# Fitting a helical minibinder to a charged sheet

How can a helix grip a sheet on which a few nonpolar side chains lie among acids and bases? It must cover the greasy surface while accommodating charges of both signs. That is the problem posed by our target, a DUF1579 domain-containing protein from unclassified Chloroflexota.

Target sequence: MTEPQTAHAALEEILGASGPNAEYADALMLFGQFVGSWDVEAKQFASDGQTRTVRGEWHFFWVLEGRAIQDVIVSPPRKVRDGTRWKGGGDYQTAIRYYRPADDSWDVTAISPPYDQVHRLVARKQDDRIVLHGTAPDGRREIWTFYEITPDRCRWRGQVSNDGGRTWFTDEEMVLMRQRA

Starting minibinder, 94 residues: KTEEEEFLDDFELFAFTRYEFARDEHEEGKLTKEEFKEEFREEFEEEFGEIVRNNPRLKEKYEEFLEENLELIWDSLDDSLYEEIQEVFDRIMR

Predicted complex (target, then binder):
């Protein structure tokens, strides 16, 4: 008699993977390089010039037989959550990023359930950066960029355009630092 | 992790983040060296002040860090000392 697999064990076994798929392994490392856990601090810029600073965690995992990366953003960090029902802060967001060999790009779908938002972007390597292009739910064009990438440190920027891509407003800058083991 | 290890991880993120955001402001001509130092100390006190007052060992480590490194961090905002500042963050109070 075999024991039934728990839902969590099945999730880990079926969804999770230990590394990049051998098919296209080098290309998969474009986002695979981020696998692991990162501390994040973000500066958010309002159109009126006010800024806000928030902290979070950002975790990247191999999923789907190593053909995709799933990440989760946790804000604020779990260690400072007070256990009360969510009150005007804190969320969990996730994205799945999968490689498309035909045009050497990545399809990225990011969701933020607390805000009822979905972002769909296409990512490509551009020199030493990863640049993602998409259209926000409100119809504005957007660009997300990973830049100044090292094994343990990285910058991220989110930009939107109010004029169809002629000028760009930075609405968020992030600093990422890989968590120490 | 011990509480000391958690403080050191938190401080590493704090210091690196202030350096990176200071680089952005410095490139825009919006930040002087004196402003950076003052802001760094003020923000440190706000976030970590109680912890270090309650722990003389951590207080000593923080004071040592300031004495040895803050000038170097400021002098590296134009990337001329990039490798030196990376070594500072790699070893920060460890």

All structures and binding outcomes here are computed rather than measured. Each trial modifies the current lead, the best design so far, and residues belong to the binder unless marked as the target's.

## Trial 1

Problem: T17 in helix 1 rests against target E41, and Q86 in helix 4 hydrogen-bonds to target R153. Gain, loss or no change from T17->N with Q86->N?

Solution: A large predicted loss, with no reliable binding pose. Asparagine lacks threonine's methyl group and glutamine's reach, so either contact could suffer.

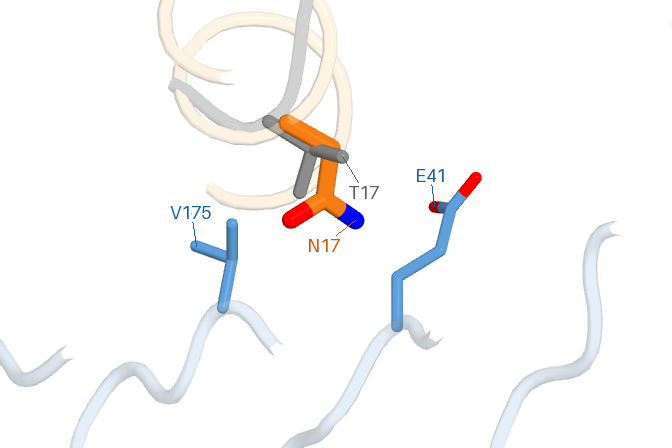
T17->N on the earlier pose near target E41 and V175, with the old side chain gray, the new orange and target residues blue. In every panel, a dashed line is a polar contact in that particular model; some don't hold up in repeat predictions, and the text doesn't count them.

## Trial 2

Problem: D24 in helix 1 salt-bridges target R155 near target E173. D90 in helix 4 pairs with target R153 and makes a backbone hydrogen bond with target R180. Does the D24->N, D90->G variant hold on as well?

Solution: No, it is predicted to hold far less well, and its placement is uncertain. Both carboxylates are gone, and glycine may also loosen the helix.

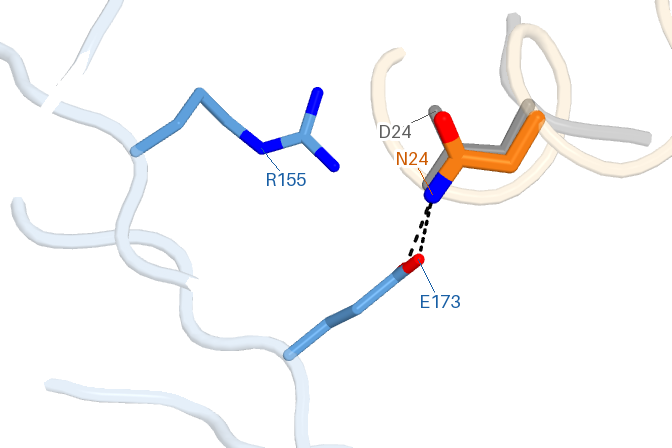
D24->N beside target R155 and E173.

## Trial 3

Problem: F16 in helix 1 lies against target R153, V175 and M177, while E87 in helix 4 has no steady partner. Any binding penalty from F16->Y with E87->A?

Solution: None; the prediction is a bonus, and this becomes the current lead. Y16 keeps the same neighbors and A87 gains none, so the contacts leave the improvement unexplained.

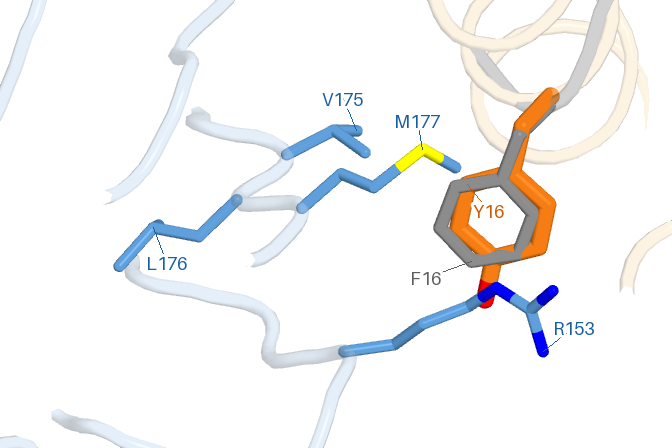
F16->Y among target R153, V175, L176 and M177.

## Trial 4

Problem: Y16 covers target R153, V175 and M177; Y82 in helix 4 makes no lasting target contact. Is Y16->F with Y82->E enhancing, neutral or detrimental?

Solution: Detrimental to predicted affinity. F16 touches the same residues, and E82 finds no partner. The result fits a preference for tyrosine at 16, but the change at 82 could equally be responsible.

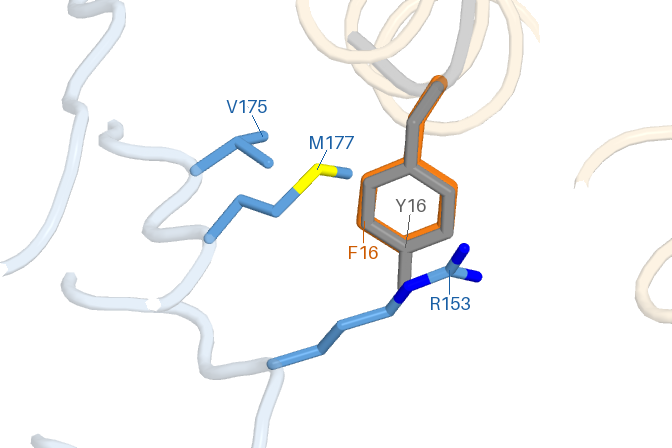
Y16->F against target R153, V175 and M177.

## Trial 5

Problem: In helix 1, D10 pairs with target K79, while E20 salt-bridges target R155, touches target V175 and sits near the like-charged target E148. Does D10->Q with E20->W make a better binder than the current lead?

Solution: No, a far poorer one is predicted. Q10 only grazes target R55, and W20 spreads over target E148, R155 and V175. Although E6 picks up target K79, the two lost salt bridges or tryptophan's bulk may outweigh that.

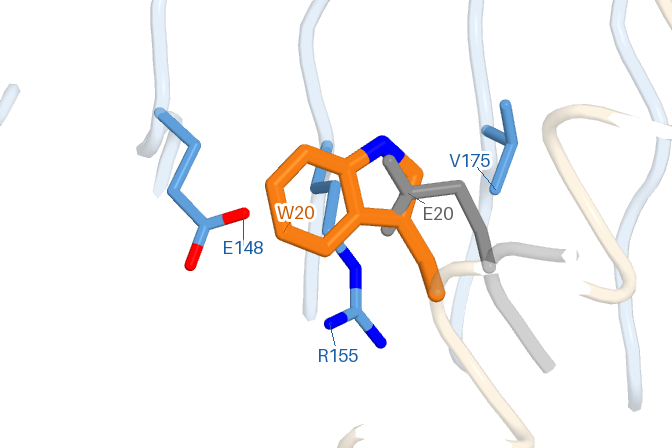
E20->W beside target E148, R155 and V175.

## Trial 6

Problem: D90 pairs with target R153; F14 in helix 1 and Y82 lack steady target contacts. Gain, loss or no change from F14->I, Y82->M and D90->L?

Solution: A large computed loss, leaving no trustworthy pose. Leucine cannot replace the salt bridge, a plausible cause, though removing two aromatic rings might also disturb the binder's fold.

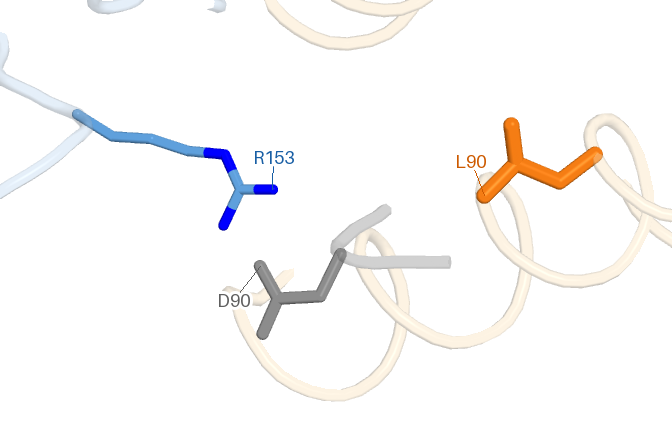
D90->L on the earlier pose, beside target R153.

## Trial 7

Problem: E20 pairs with target R155, R23 in helix 1 with target E148, and E47 in helix 2 with target R55. Does the binder hold on as well after E20->W, R23->K and E47->V?

Solution: No, its modelled grip weakens. W20 leans on target E148 and R155, K23 disengages, and V47 meets target W86. D10 now pairs with target R55, but the new contacts apparently cannot repay three lost charge pairs.

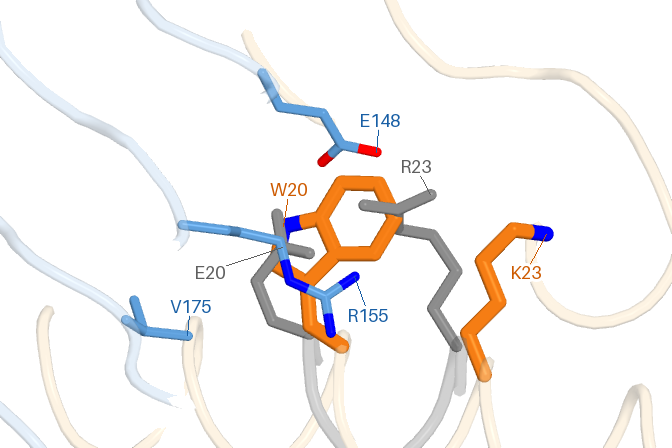
E20->W and R23->K near target E148, R155 and V175.

## Trial 8

Problem: Y16 sits on target R153, V175 and M177, while I51 in helix 2 has no regular target partner. Any penalty from Y16->T with I51->Q?

Solution: Yes, a heavy predicted penalty, with no dependable pose. Threonine is probably too small to replace the ring, and a polar residue at 51 may weaken packing within the binder.

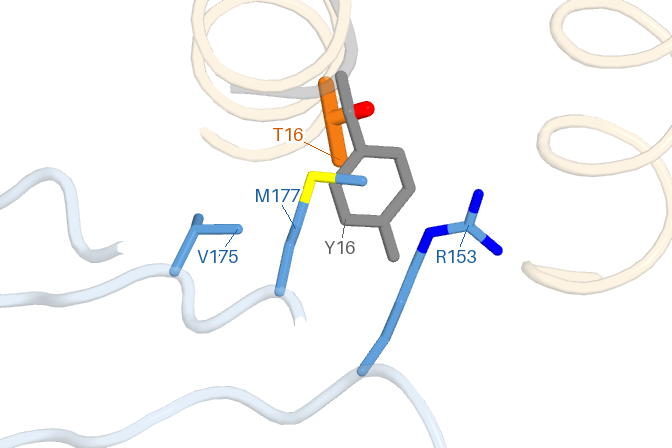
Y16->T with target R153, V175 and M177.

## Trial 9

Problem: E20 touches target V175 and lies between an attractive charge, target R155, and a repulsive one, target E148. E84 in helix 4 has no steady partner. How would you classify E20->V with E84->D: enhancing, neutral or detrimental?

Solution: Enhancing, by prediction, and both changes enter the current lead. V20 rests on target R155, D84 stays free, and L13 gains target V40 and E41, although E25 loses its bridge to target K43. A compact nonpolar residue may relieve the repulsion without tryptophan's bulk.

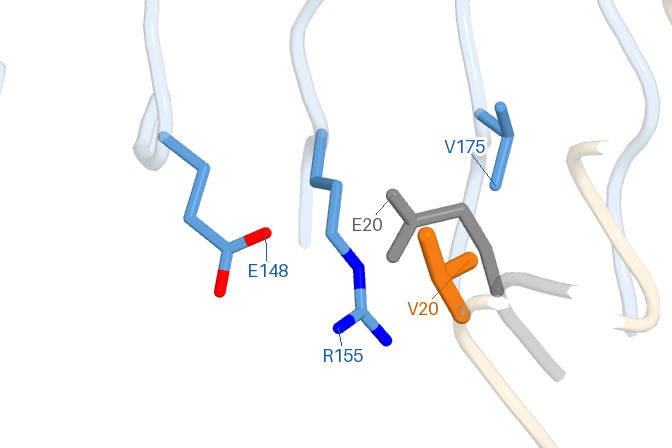
E20->V near target E148, R155 and V175.

## Trial 10

Problem: In helix 1, L13 touches target D39, V40, E41, R55 and M177, and T17 touches target E41 and V175. Is the L13->Y, T17->Y version a better binder?

Solution: No, it is computed to be far poorer. Y13 keeps target D39 and M177, while Y17 covers target V40, E41, V175 and M177. They hydrogen-bond to the target backbone at R178 and D39, respectively, but E12 loses target M177. Two large rings a turn apart may crowd the interface.

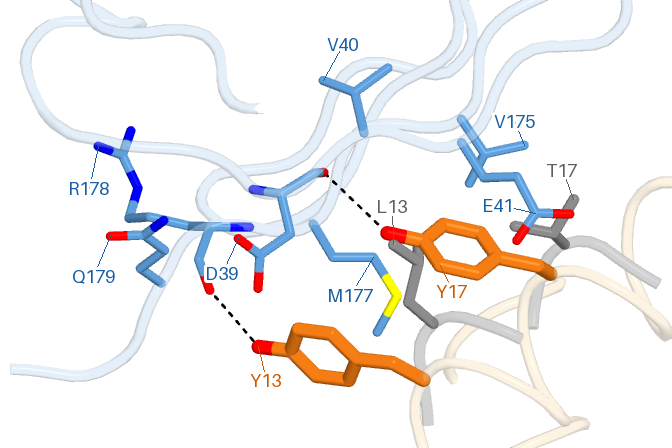
L13->Y and T17->Y among target D39, V40, E41, V175, M177 and R178.

## Trial 11

Problem: V20 rests on target R155, and E47 pairs with target R55 near target E41. Gain, loss or no change from V20->S with E47->D?

Solution: A predicted loss. S20 still touches target R155 and D47 keeps the salt bridge, but T17 slips off target V175. Serine may offer too little nonpolar surface, though the shorter acid could also matter.

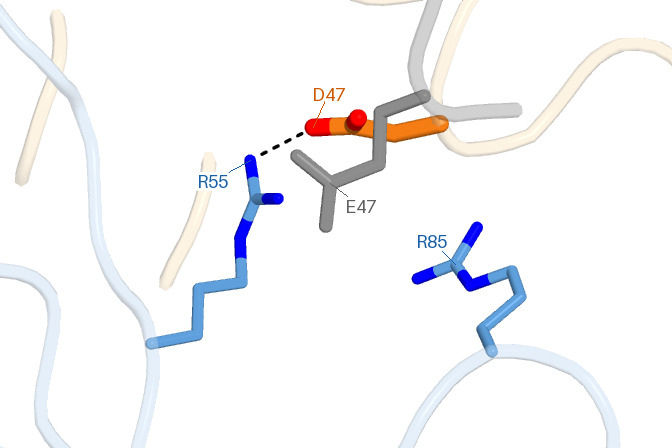
E47->D with target R55 and R85.

## Trial 12

Problem: F14 brushes target E41 and R55, while R23 pairs with target E148 near target R155. Does the F14->Y, R23->Q variant hold on as well as before?

Solution: No, its predicted hold is much weaker. Y14 remains marginal, and Q23 has no steady partner. The lost salt bridge is the likelier cause, though it is not tested alone.

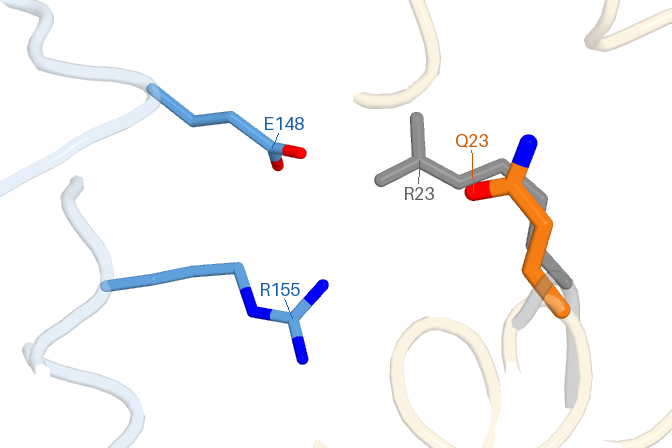
R23->Q beside target E148 and R155.

## Trial 13

Problem: F21 in helix 1 covers target K43, R155, E173 and V175; E47 and D90 pair with target R55 and R153, respectively. Any penalty from F21->D, E47->R and D90->H?

Solution: Yes, a large computed one. D21 pairs with target K43, R47 pairs with target E41 beside the repelling target R55, and H90 merely skims target R180. The new salt bridges seem a poor trade for the old ones and the ring's packing.

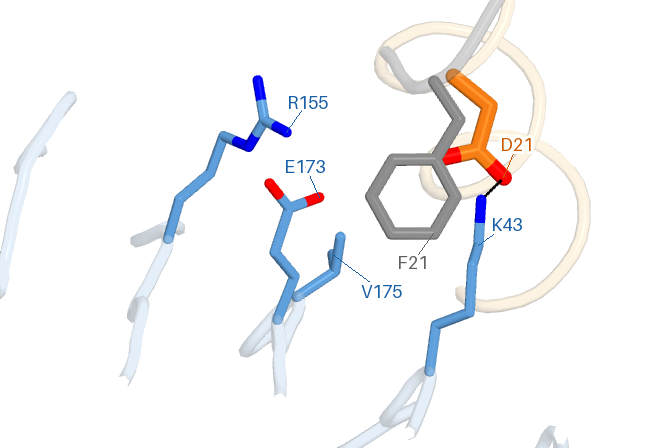
F21->D among target K43, R155, E173 and V175.

## Trial 14

Problem: K1, at the chain's start, grazes target R180, and F89 in helix 4 grazes target R153. Is K1->A with F89->A enhancing, neutral or detrimental?

Solution: Strongly detrimental in the prediction. Neither alanine holds a target contact, and the binder adopts a different pose. Such faint original contacts explain little; perhaps F89 supports the binder's own fold.

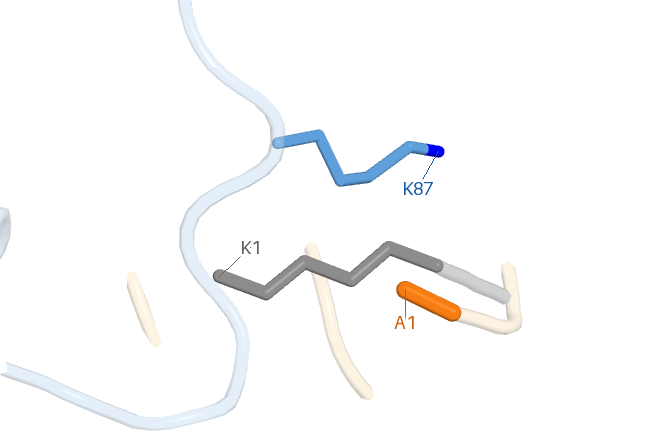
K1->A near target K87, with the old binder laid onto the new pose.

## Trial 15

Problem: L13 contacts target D39, V40, E41, R55 and M177; W74 in helix 3 has no stable target contact. Does L13->F with W74->E make a better binder?

Solution: Yes, it is predicted to bind better and becomes the current lead. F13 keeps all those partners except target R55, and E74 has none. D9 now reaches target R180, and V20 reaches target V175. A ring without a hydroxyl, beside the small T17, may seat the helix better, though E74 could contribute indirectly.

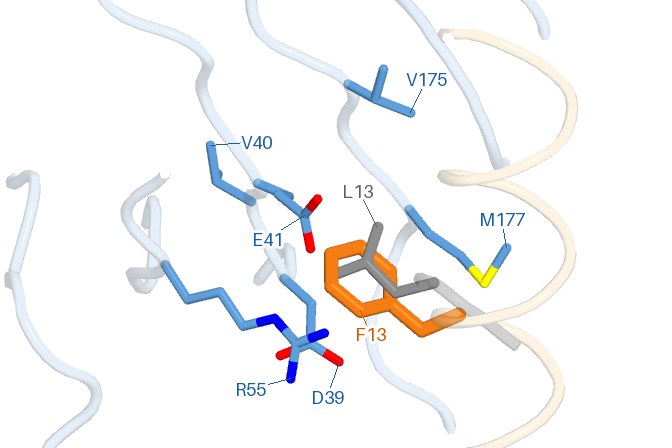
L13->F among target D39, V40, E41, R55, V175 and M177.

## Trial 16

Problem: K30 lies in a loop and E71 and D78 in helix 3, all without steady target contacts. Gain, loss or no change from K30->S, E71->D and D78->N?

Solution: A modelled loss. The replacements also lack target partners, while D9 lets go of target R180. Any cause appears indirect.

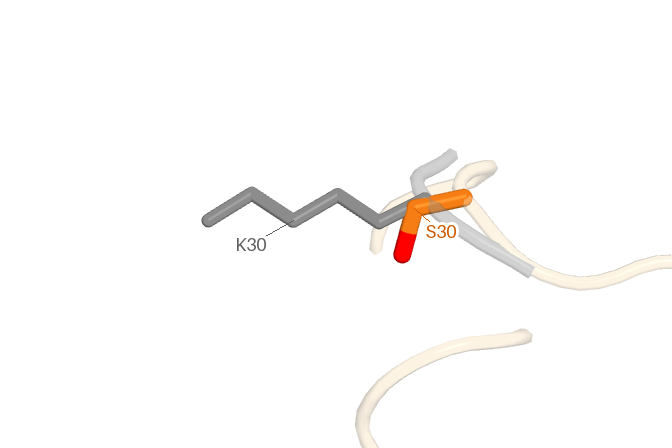
K30->S, with no target residue near enough to draw.

## Trial 17

Problem: K59 in helix 3, L81 in a loop and E83 in helix 4 make no lasting target contacts. Does the binder hold on as well with K59->R, L81->N and E83->R?

Solution: Yes, and even better by prediction, making this the current lead. R83 hydrogen-bonds to the backbone of target I149, and Y82 settles against target T150; R59 and N81 have no target partners. Arginine's reach may extend the interface onto this target loop, though no change is isolated.

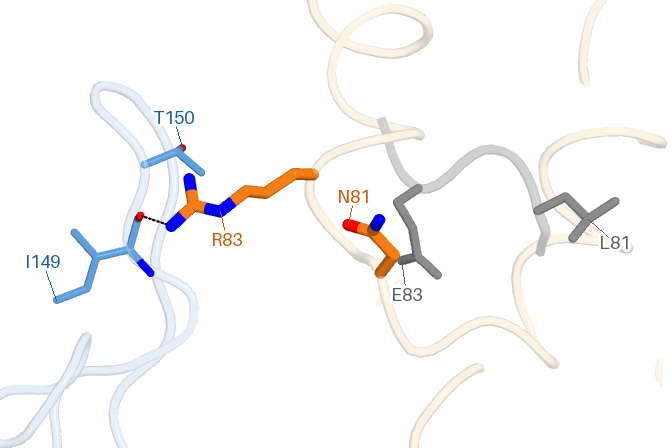
E83->R and L81->N near target I149 and T150, with the old binder laid onto the new pose.

## What the target wants

The best design comes from trial 17 and is predicted to bind far better than the start, with a confidently modelled interface. It carries L13->F, F16->Y, E20->V, K59->R, W74->E, L81->N, E83->R, E84->D and E87->A.

Final sequence: KTEEEEFLDDFEFFAYTRYVFARDEHEEGKLTKEEFKEEFREEFEEEFGEIVRNNPRLREKYEEFLEENLELIEDSLDDSNYRDIQAVFDRIMR

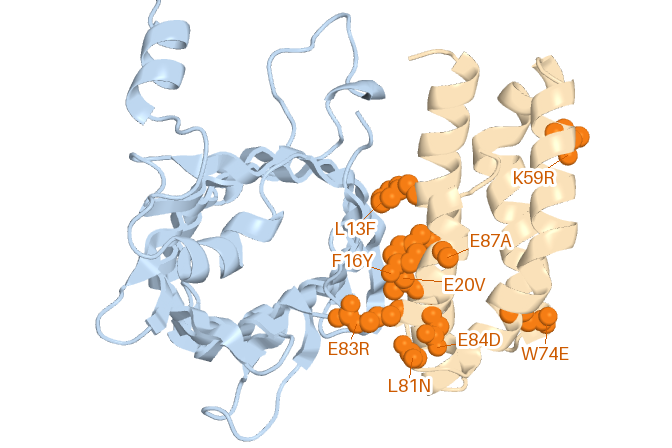
The final complex, with the target pale blue, the binder pale orange and side chains that differ from the start as orange spheres.

The predictions favor a helix 1 that lays aromatic rings at 13, 16 and 21 across the target strands bearing V40, V175 and M177. Between the rings they favor compact, branched side chains: threonine at 17 and valine at 20.

Around that center, they favor complementary charges: R23 with target E148, D24 with target R155, D10 with target K79, E47 with target R55 and D90 with target R153. Helix 4 adds hydrogen bonds through R83 and Q86, and packing through Y82.

Because the changes come in groups, each preference is an inference. Still, the predictions argue against replacing the central rings with small polar residues, putting tyrosines at both 13 and 17, using tryptophan or serine at 20, or removing the charges at 23 and 90.